Side-chain swaps in a minibinder against a bacterial DUF1653 domain-containing protein

Target sequence: MTEAEALALATHRHYKGGLYRVIGVARHSETEEPMIVYEHLWPHDHGLWVRPAGLFNGTLADGAPRFQALDIPL

Starting binder sequence: GPVVEIDAVPIPLSEIKKAKTLDELFEIVHEYVLSEDYGEEYANMSKEEKAEMKKAHRLDVRDEVEYAYKMYVAN

Structure prediction before any mutation:
């Protein structure tokens, strides 16, 4: 999809500029670890991914967020 | 085949599993991500320039690479 189309759907921007949509939080059925369910929208096509919330919400070495929440119109 | 997303780059799981040590996994990740992000510019860099980029990049991807190592490489 185009950047503009992805921006309309995105909830977060990766520090390298990619656009992502967090779909929700799932609980790992065996460990109960919170897992972020998300989609990489742009510049790459697709798919659902999951990673521990701690990694998704983590920071870079300089303290900046790896994934910056976007200001989504309500 | 299956892939693992690290630093916004999908990397084949088969390539991840070629690493036998954490440092080898960092190297695989550096080559995939920096090649994706910089293309021919990265390919044409000197060994010294690449080493400097990898040093900075290691700090940015440390948590993701260590997690992938634990999940897919370490026994």
């Amino acid at each position: 999809m185009t950047e503009a189309e992805a921006l309309a759907l995105a909830t977060h921007r990766h520090y390298k500029g990619g656009l992502y949509r967090v779909i929700g939080v799932a609980r790992h059925s065996e460990t109960e670890e919170p897992m972020i369910v998300y989609e990489h929208l742009w510049p790459h096509d697709h798919g659902l991914w999951v990673r521990p919330a701690g990694l998704f919400n983590g920071t870079l070495a300089d303290g900046a967020p790896r994934f910056q929440a976007l200001d989504i119109p309500l | 085949g299956p892939v693992v997303e690290i630093d916004a780059v999908p990397i084949p799981l088969s390539e991840i599993k070629k690493a036998k040590t954490l440092d080898e996994l960092f190297e695989i990740v550096h080559e995939y991500v920096l090649s994706e992000d910089y293309g021919e510019e990265y390919a044409n860099m000197s060994k010294e320039e690449k080493a400097e980029m990898k040093k900075a990049h290691r700090l940015d991807v440390r948590d993701e690479v260590e997690y992938a190592y634990k999940m897919y490489v370490a026994n």

All structures and binding outcomes here are computed predictions, with no experiment behind them.

Is swapping L to A at binder position 59 harmful or helpful to the complex with the target?

Prediction: Neither; roughly neutral, so the starting design stays. In the binder's fourth helix, leucine and alanine alike only graze target A61, so there seems little to lose.

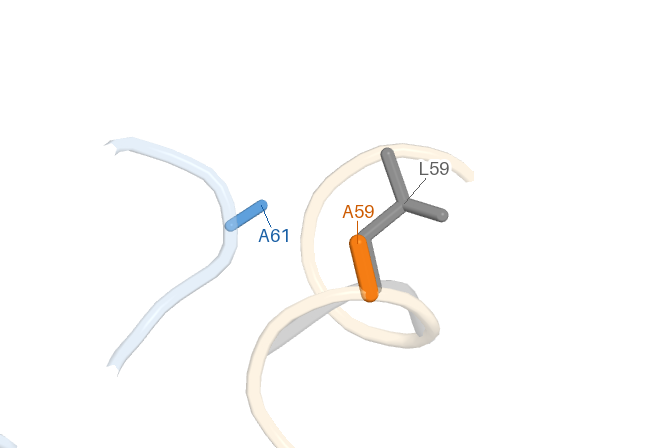
L to A at position 59 near target A61, with the old side chain gray, the new one orange and the target blue. Here and below, any dashes link polar atoms that lie close in one sampled model; the text goes by what most predictions agree on, which may be fewer bonds.

Is my colleague right that swapping D to N at position 60 makes the binder bind more poorly?

Prediction: No, it binds more strongly, and the swap is kept. This fourth-helix residue retains its backbone hydrogen bond to target R66 and now rests against target Y15 and L60. A neutral amide may suit those largely nonpolar neighbours better than a charged carboxylate.

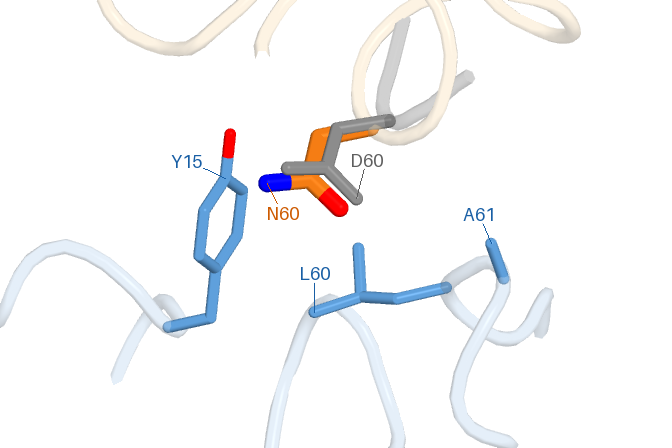
D to N at position 60, with target Y15, L60 and A61.

With binder N60 in place, does L to A at position 59 push affinity up or down?

Prediction: Neither direction, it seems, and the swap is left out. Contact with target A61 remains marginal. A salt bridge appears between binder E5 and target R51, without evident benefit.

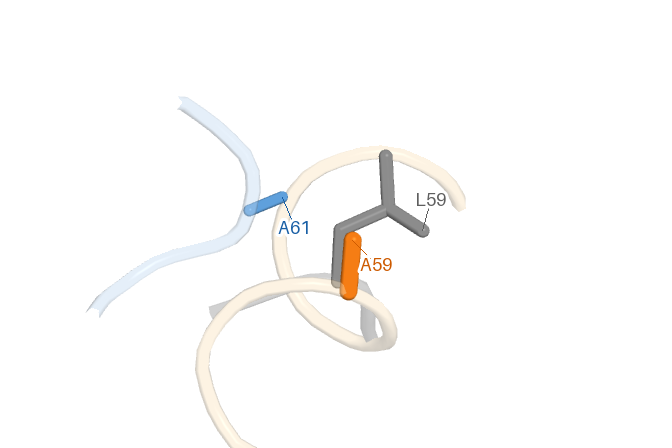
L to A at position 59, beside target A61.

Does V to I at position 9 harm or help the complex?

Prediction: It helps, giving a new best design so far. Either side chain, on the binder's second strand, only brushes target K16, so the contacts do not explain the gain.

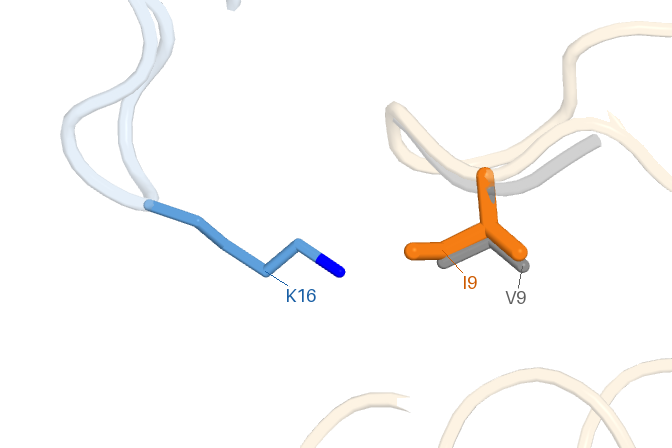
V to I at position 9, beside target K16.

Is it true that the variant with P to R at position 10 binds more poorly than the best design so far?

Prediction: Yes, far more poorly. Proline on the second strand lies against target H46 and W49, whereas arginine keeps only W49. Binder N60 also loses contact with target Y15. These losses may matter more than the presence of arginine itself.

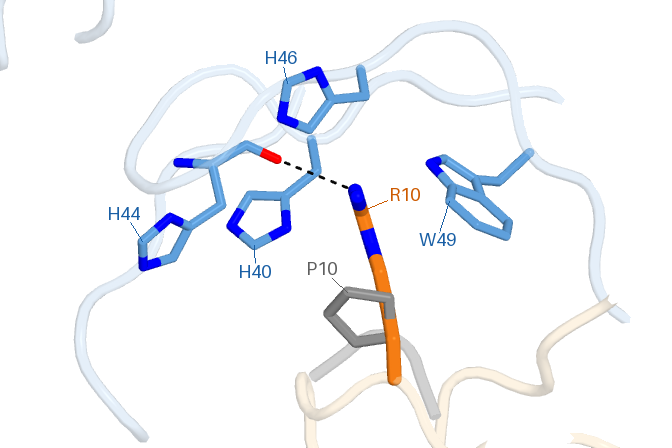
P to R at position 10, with target H40, H44, H46 and W49.

Do P to L at position 10 and N to L at position 60 together move affinity up or down?

Prediction: Down. Both leucines preserve the existing contacts, and the one at 60 also reaches the target's L60. Elsewhere, binder E5 gains a hydrogen bond to target H46, while binder A8 parts from target H14. That loss may contribute, but neither swap can be singled out.

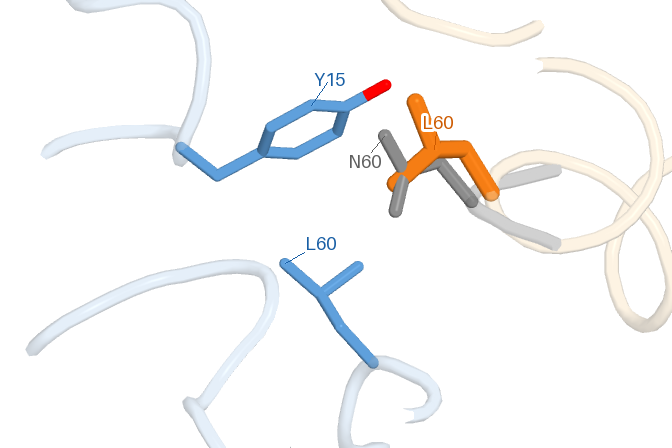
N to L at binder position 60, with target Y15 and L60.

Is E to I at position 40 harmful or helpful to the complex?

Prediction: Roughly neutral, and the swap is not adopted. Neither residue at this third-helix site makes lasting contact with the target, which probably explains why removing the charge matters little.

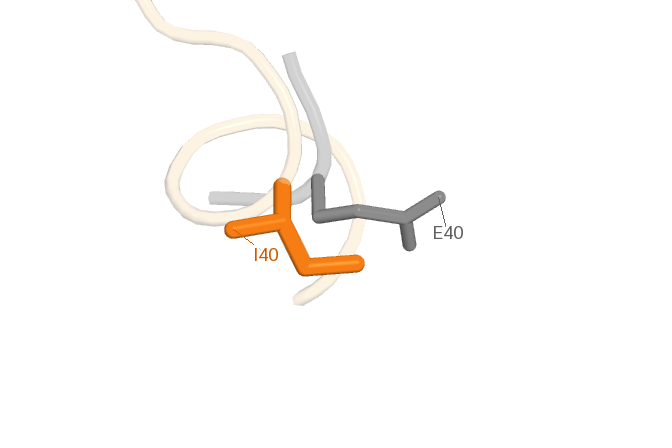
E to I at position 40, with no target residue close enough to draw.

My colleague expects weaker binding from V to Y at position 4 combined with E to D at position 64. Do you agree?

Prediction: Yes, much weaker. Position 4, on the first strand, only skims target W49 either way. In the fourth helix, the shorter aspartate keeps the salt bridges to target R51 and R66 but loses glutamate's close fit against L55 and R66. Binder E5 also loses its hydrogen bond to target Y38. Charge alone may be insufficient at 64, though the tyrosine could share the blame.

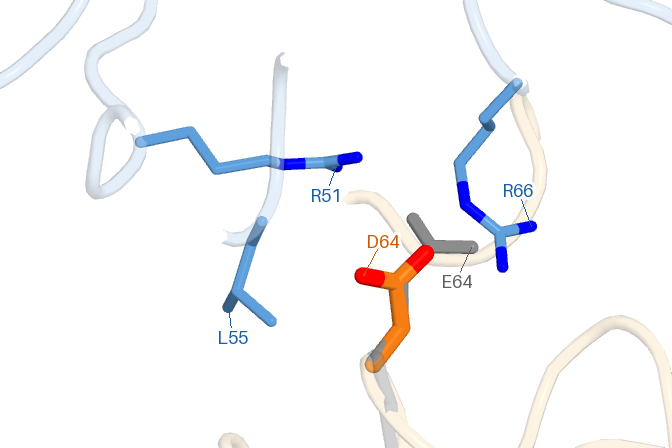
E to D at position 64, with target R51, L55 and R66.

Would you expect V to I at position 33 to raise or lower affinity?

Prediction: Neither, so valine stays. This second-helix residue sits at the fringe of target K16, and an extra carbon adds no real contact.

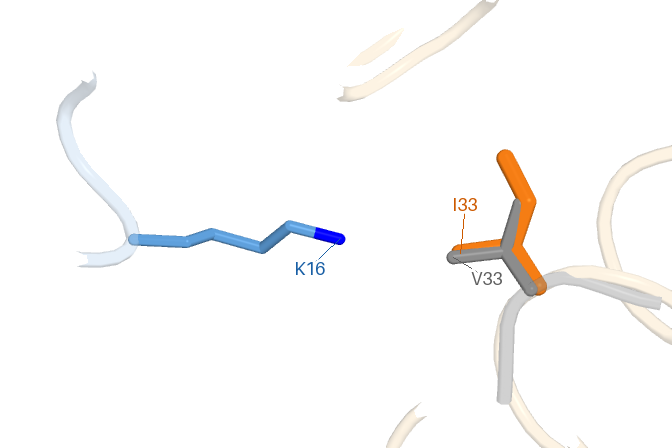
V to I at position 33, beside target K16.

Is E to P at position 64 good or bad for the complex?

Prediction: Bad. Proline still touches target R66, but the salt bridges to R51 and R66 vanish, as does the contact with L55. Binder A8 also leaves target H14. Proline cannot balance the arginines' charge and may distort the helix.

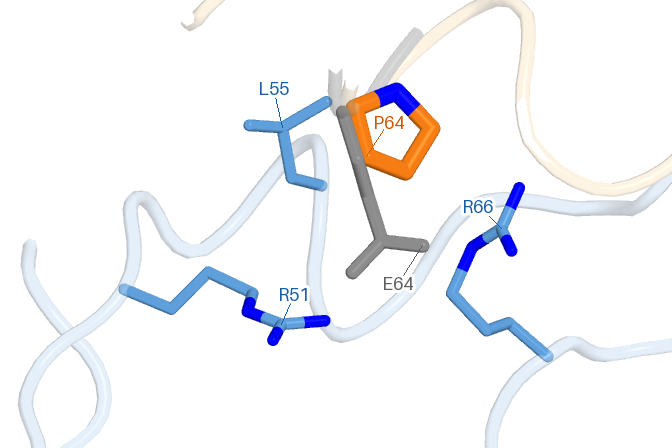
E to P at position 64, with target R51, L55 and R66.

Is it true that E to L at position 5, together with D to E at position 7, weakens binding?

Prediction: Yes, greatly. On the first strand, binder E5 hydrogen-bonds to target Y20, Y38 and H40 and has a backbone bond to R51; leucine keeps only its contact with W49. In the adjoining loop, glutamate at 7 still meets target Y15 and K16 but loses the salt bridge and backbone bond to K16. Binder P10, N60 and E64 each lose contact too, although binder L59 settles against target A61. The broken polar network is a likely cause, with each swap's share unknown.

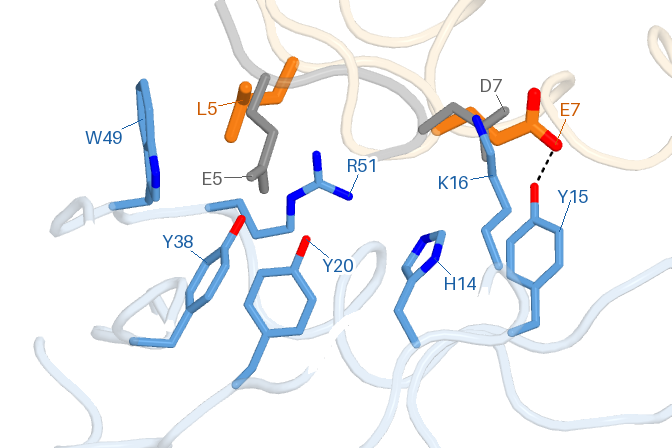
E to L at position 5 and D to E at position 7, with target residues including Y15, K16, Y20, Y38 and W49.

Which way do N to L at position 60 and Y to M at position 67 together push affinity?

Prediction: Far down. Leucine reproduces asparagine's contacts. In the fourth helix, binder Y67 lies against target P52 and L55, while methionine reaches only L55. Aromatic rings often sit well against proline, so losing the ring may be costly, but neither swap is tested alone.

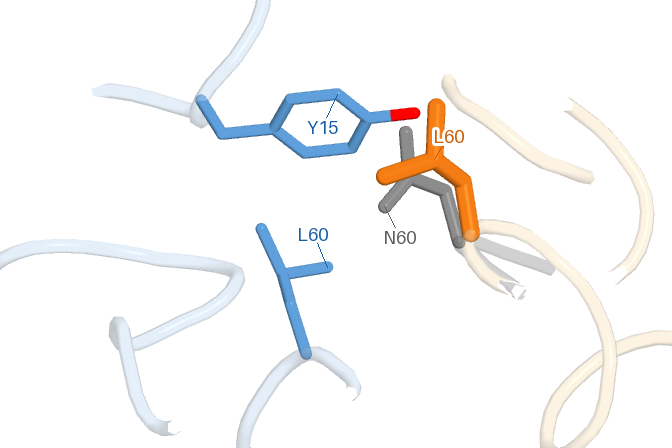
N to L at binder position 60, near target Y15 and L60.

Are V to G at position 3 and L to A at position 59 jointly harmful or helpful?

Prediction: Helpful, and both are carried forward. On the first strand, glycine gives up most of valine's contact with target W49, while position 59 still just grazes target A61. These contacts do not account for the gain. Alanine was neutral in earlier designs, which hints at the glycine or the combination.

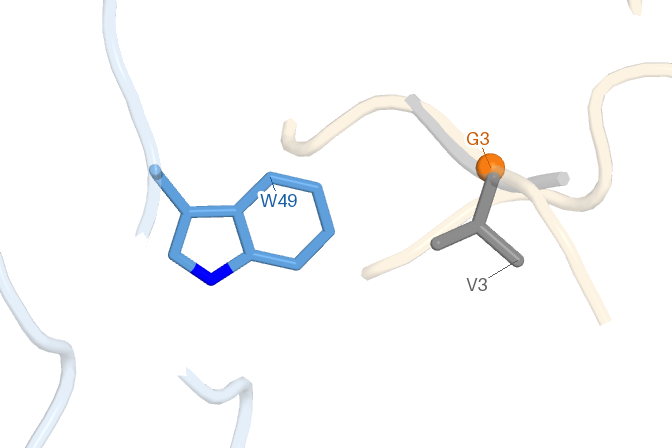
V to G at position 3, beside target W49.

Does the variant with D to F at position 7 bind more poorly than the best design so far, as my colleague thinks?

Prediction: Yes, far more poorly, and it cannot be placed reliably on the target. Aspartate hydrogen-bonds to target Y15 and holds K16 through a salt bridge and a backbone bond. A bulky, uncharged ring presumably fits this polar site badly.

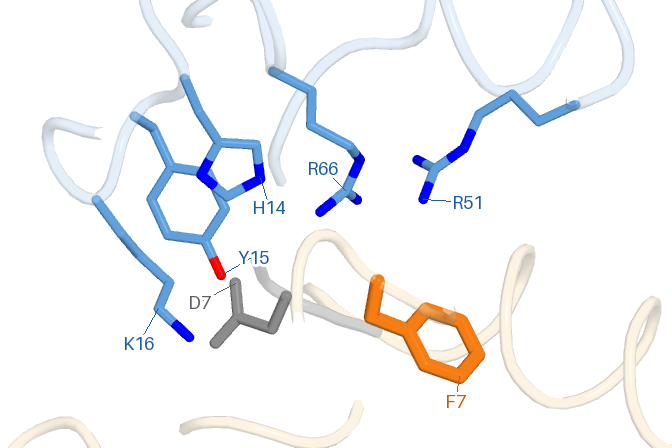
D to F at position 7, with target H14, Y15, K16, R51 and R66.

Does E to F at position 5 send affinity up or down?

Prediction: Sharply down. Phenylalanine keeps the contact with target W49 and the backbone bond to R51, but loses the hydrogen bonds to Y20, Y38 and H40. New contacts from binder D63 to target L55 and R66 do not compensate. As with leucine, the likely problem is that these polar target groups lose their acceptor.

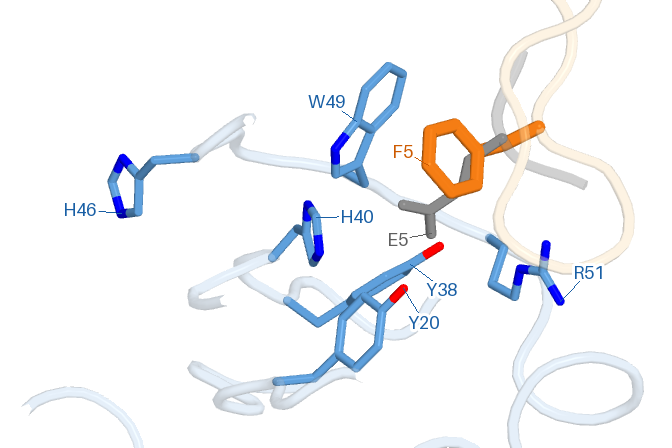
E to F at position 5, with target Y20, Y38, H40, H46, W49 and R51.

Does pairing P to R at position 10 with E to I at position 40 harm or help the complex?

Prediction: It helps, and both swaps are kept. Proline in this design touches only target H46; arginine reaches W49 as well, and binder E64 nestles against target R51. Position 40 still has no steady partner. Earlier, the arginine alone was very harmful and the isoleucine neutral, so the benefit appears to depend on their pairing or on the intervening swaps at 3 and 59.

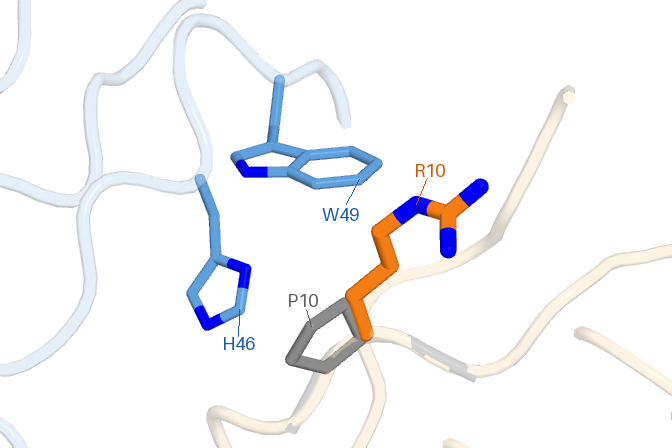
P to R at position 10, with target H46 and W49.

Is my colleague right to expect poorer binding from D to S at position 7 plus A to K at position 59?

Prediction: Yes, your colleague is right. Serine hydrogen-bonds to target Y15 and K16, but lacks aspartate's salt bridge to K16 and its snug fit against both. Lysine at 59 hardly meets target A61. The contacts point toward position 7, without isolating it.

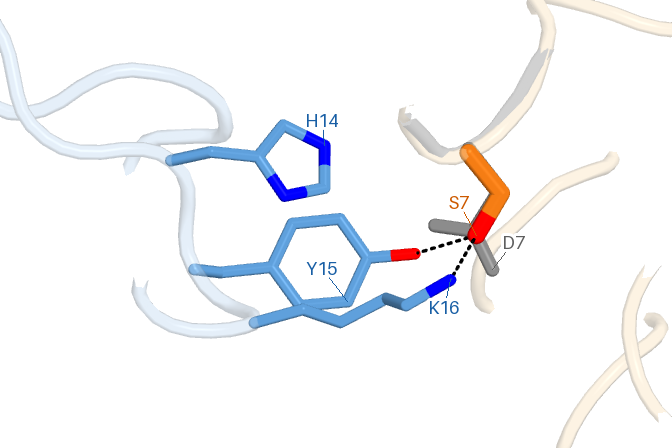
D to S at position 7, with target H14, Y15 and K16.

In your opinion, does E to T at position 36 push affinity up or down?

Prediction: Down. Glutamate in the second helix lightly touches target H44, and the shorter threonine has no stable contact. Binder E5 also loses its hydrogen bond to target H40 and its close fit with Y20 and W49, while binder D63 gains a salt bridge to target R66. The cost may therefore be indirect.

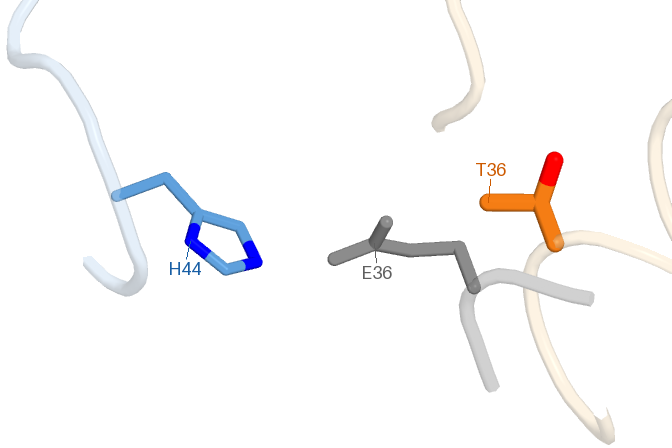
E to T at position 36, beside target H44.

The best design overall carries G3, I9, R10, I40, A59 and N60. It is predicted to bind far better than the start, with a confidently modelled interface.

Final binder sequence: GPGVEIDAIRIPLSEIKKAKTLDELFEIVHEYVLSEDYGIEYANMSKEEKAEMKKAHRANVRDEVEYAYKMYVAN

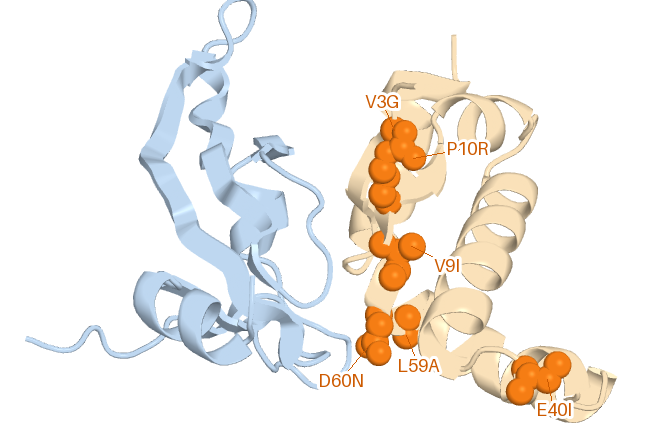
The whole final complex, with the target pale blue, the binder pale orange and side chains that differ from the start as orange spheres.

The predictions favor three acidic anchors on the binder: glutamate at 5 for target Y20, Y38 and H40, aspartate at 7 for target Y15 and K16, and glutamate at 64 for target R51, R66 and L55. They also favor neutral asparagine over aspartate at 60, beside target Y15, and probably tyrosine at 67, against target P52 and L55. In support, binder A8 touches target H14, binder D37 pairs with target K16, and binder E36 is worth keeping despite its light contact.

Arginine at binder position 10 can span target H46 and W49, but is favored only in some sequence contexts. Positions 33, 40 and 59 tolerate the nonpolar swaps tried. Above all, the predictions argue against nonpolar replacements for the acidic anchors, and suggest caution even in exchanging one acid for the other, since every variant that alters an anchor is expected to bind more weakly.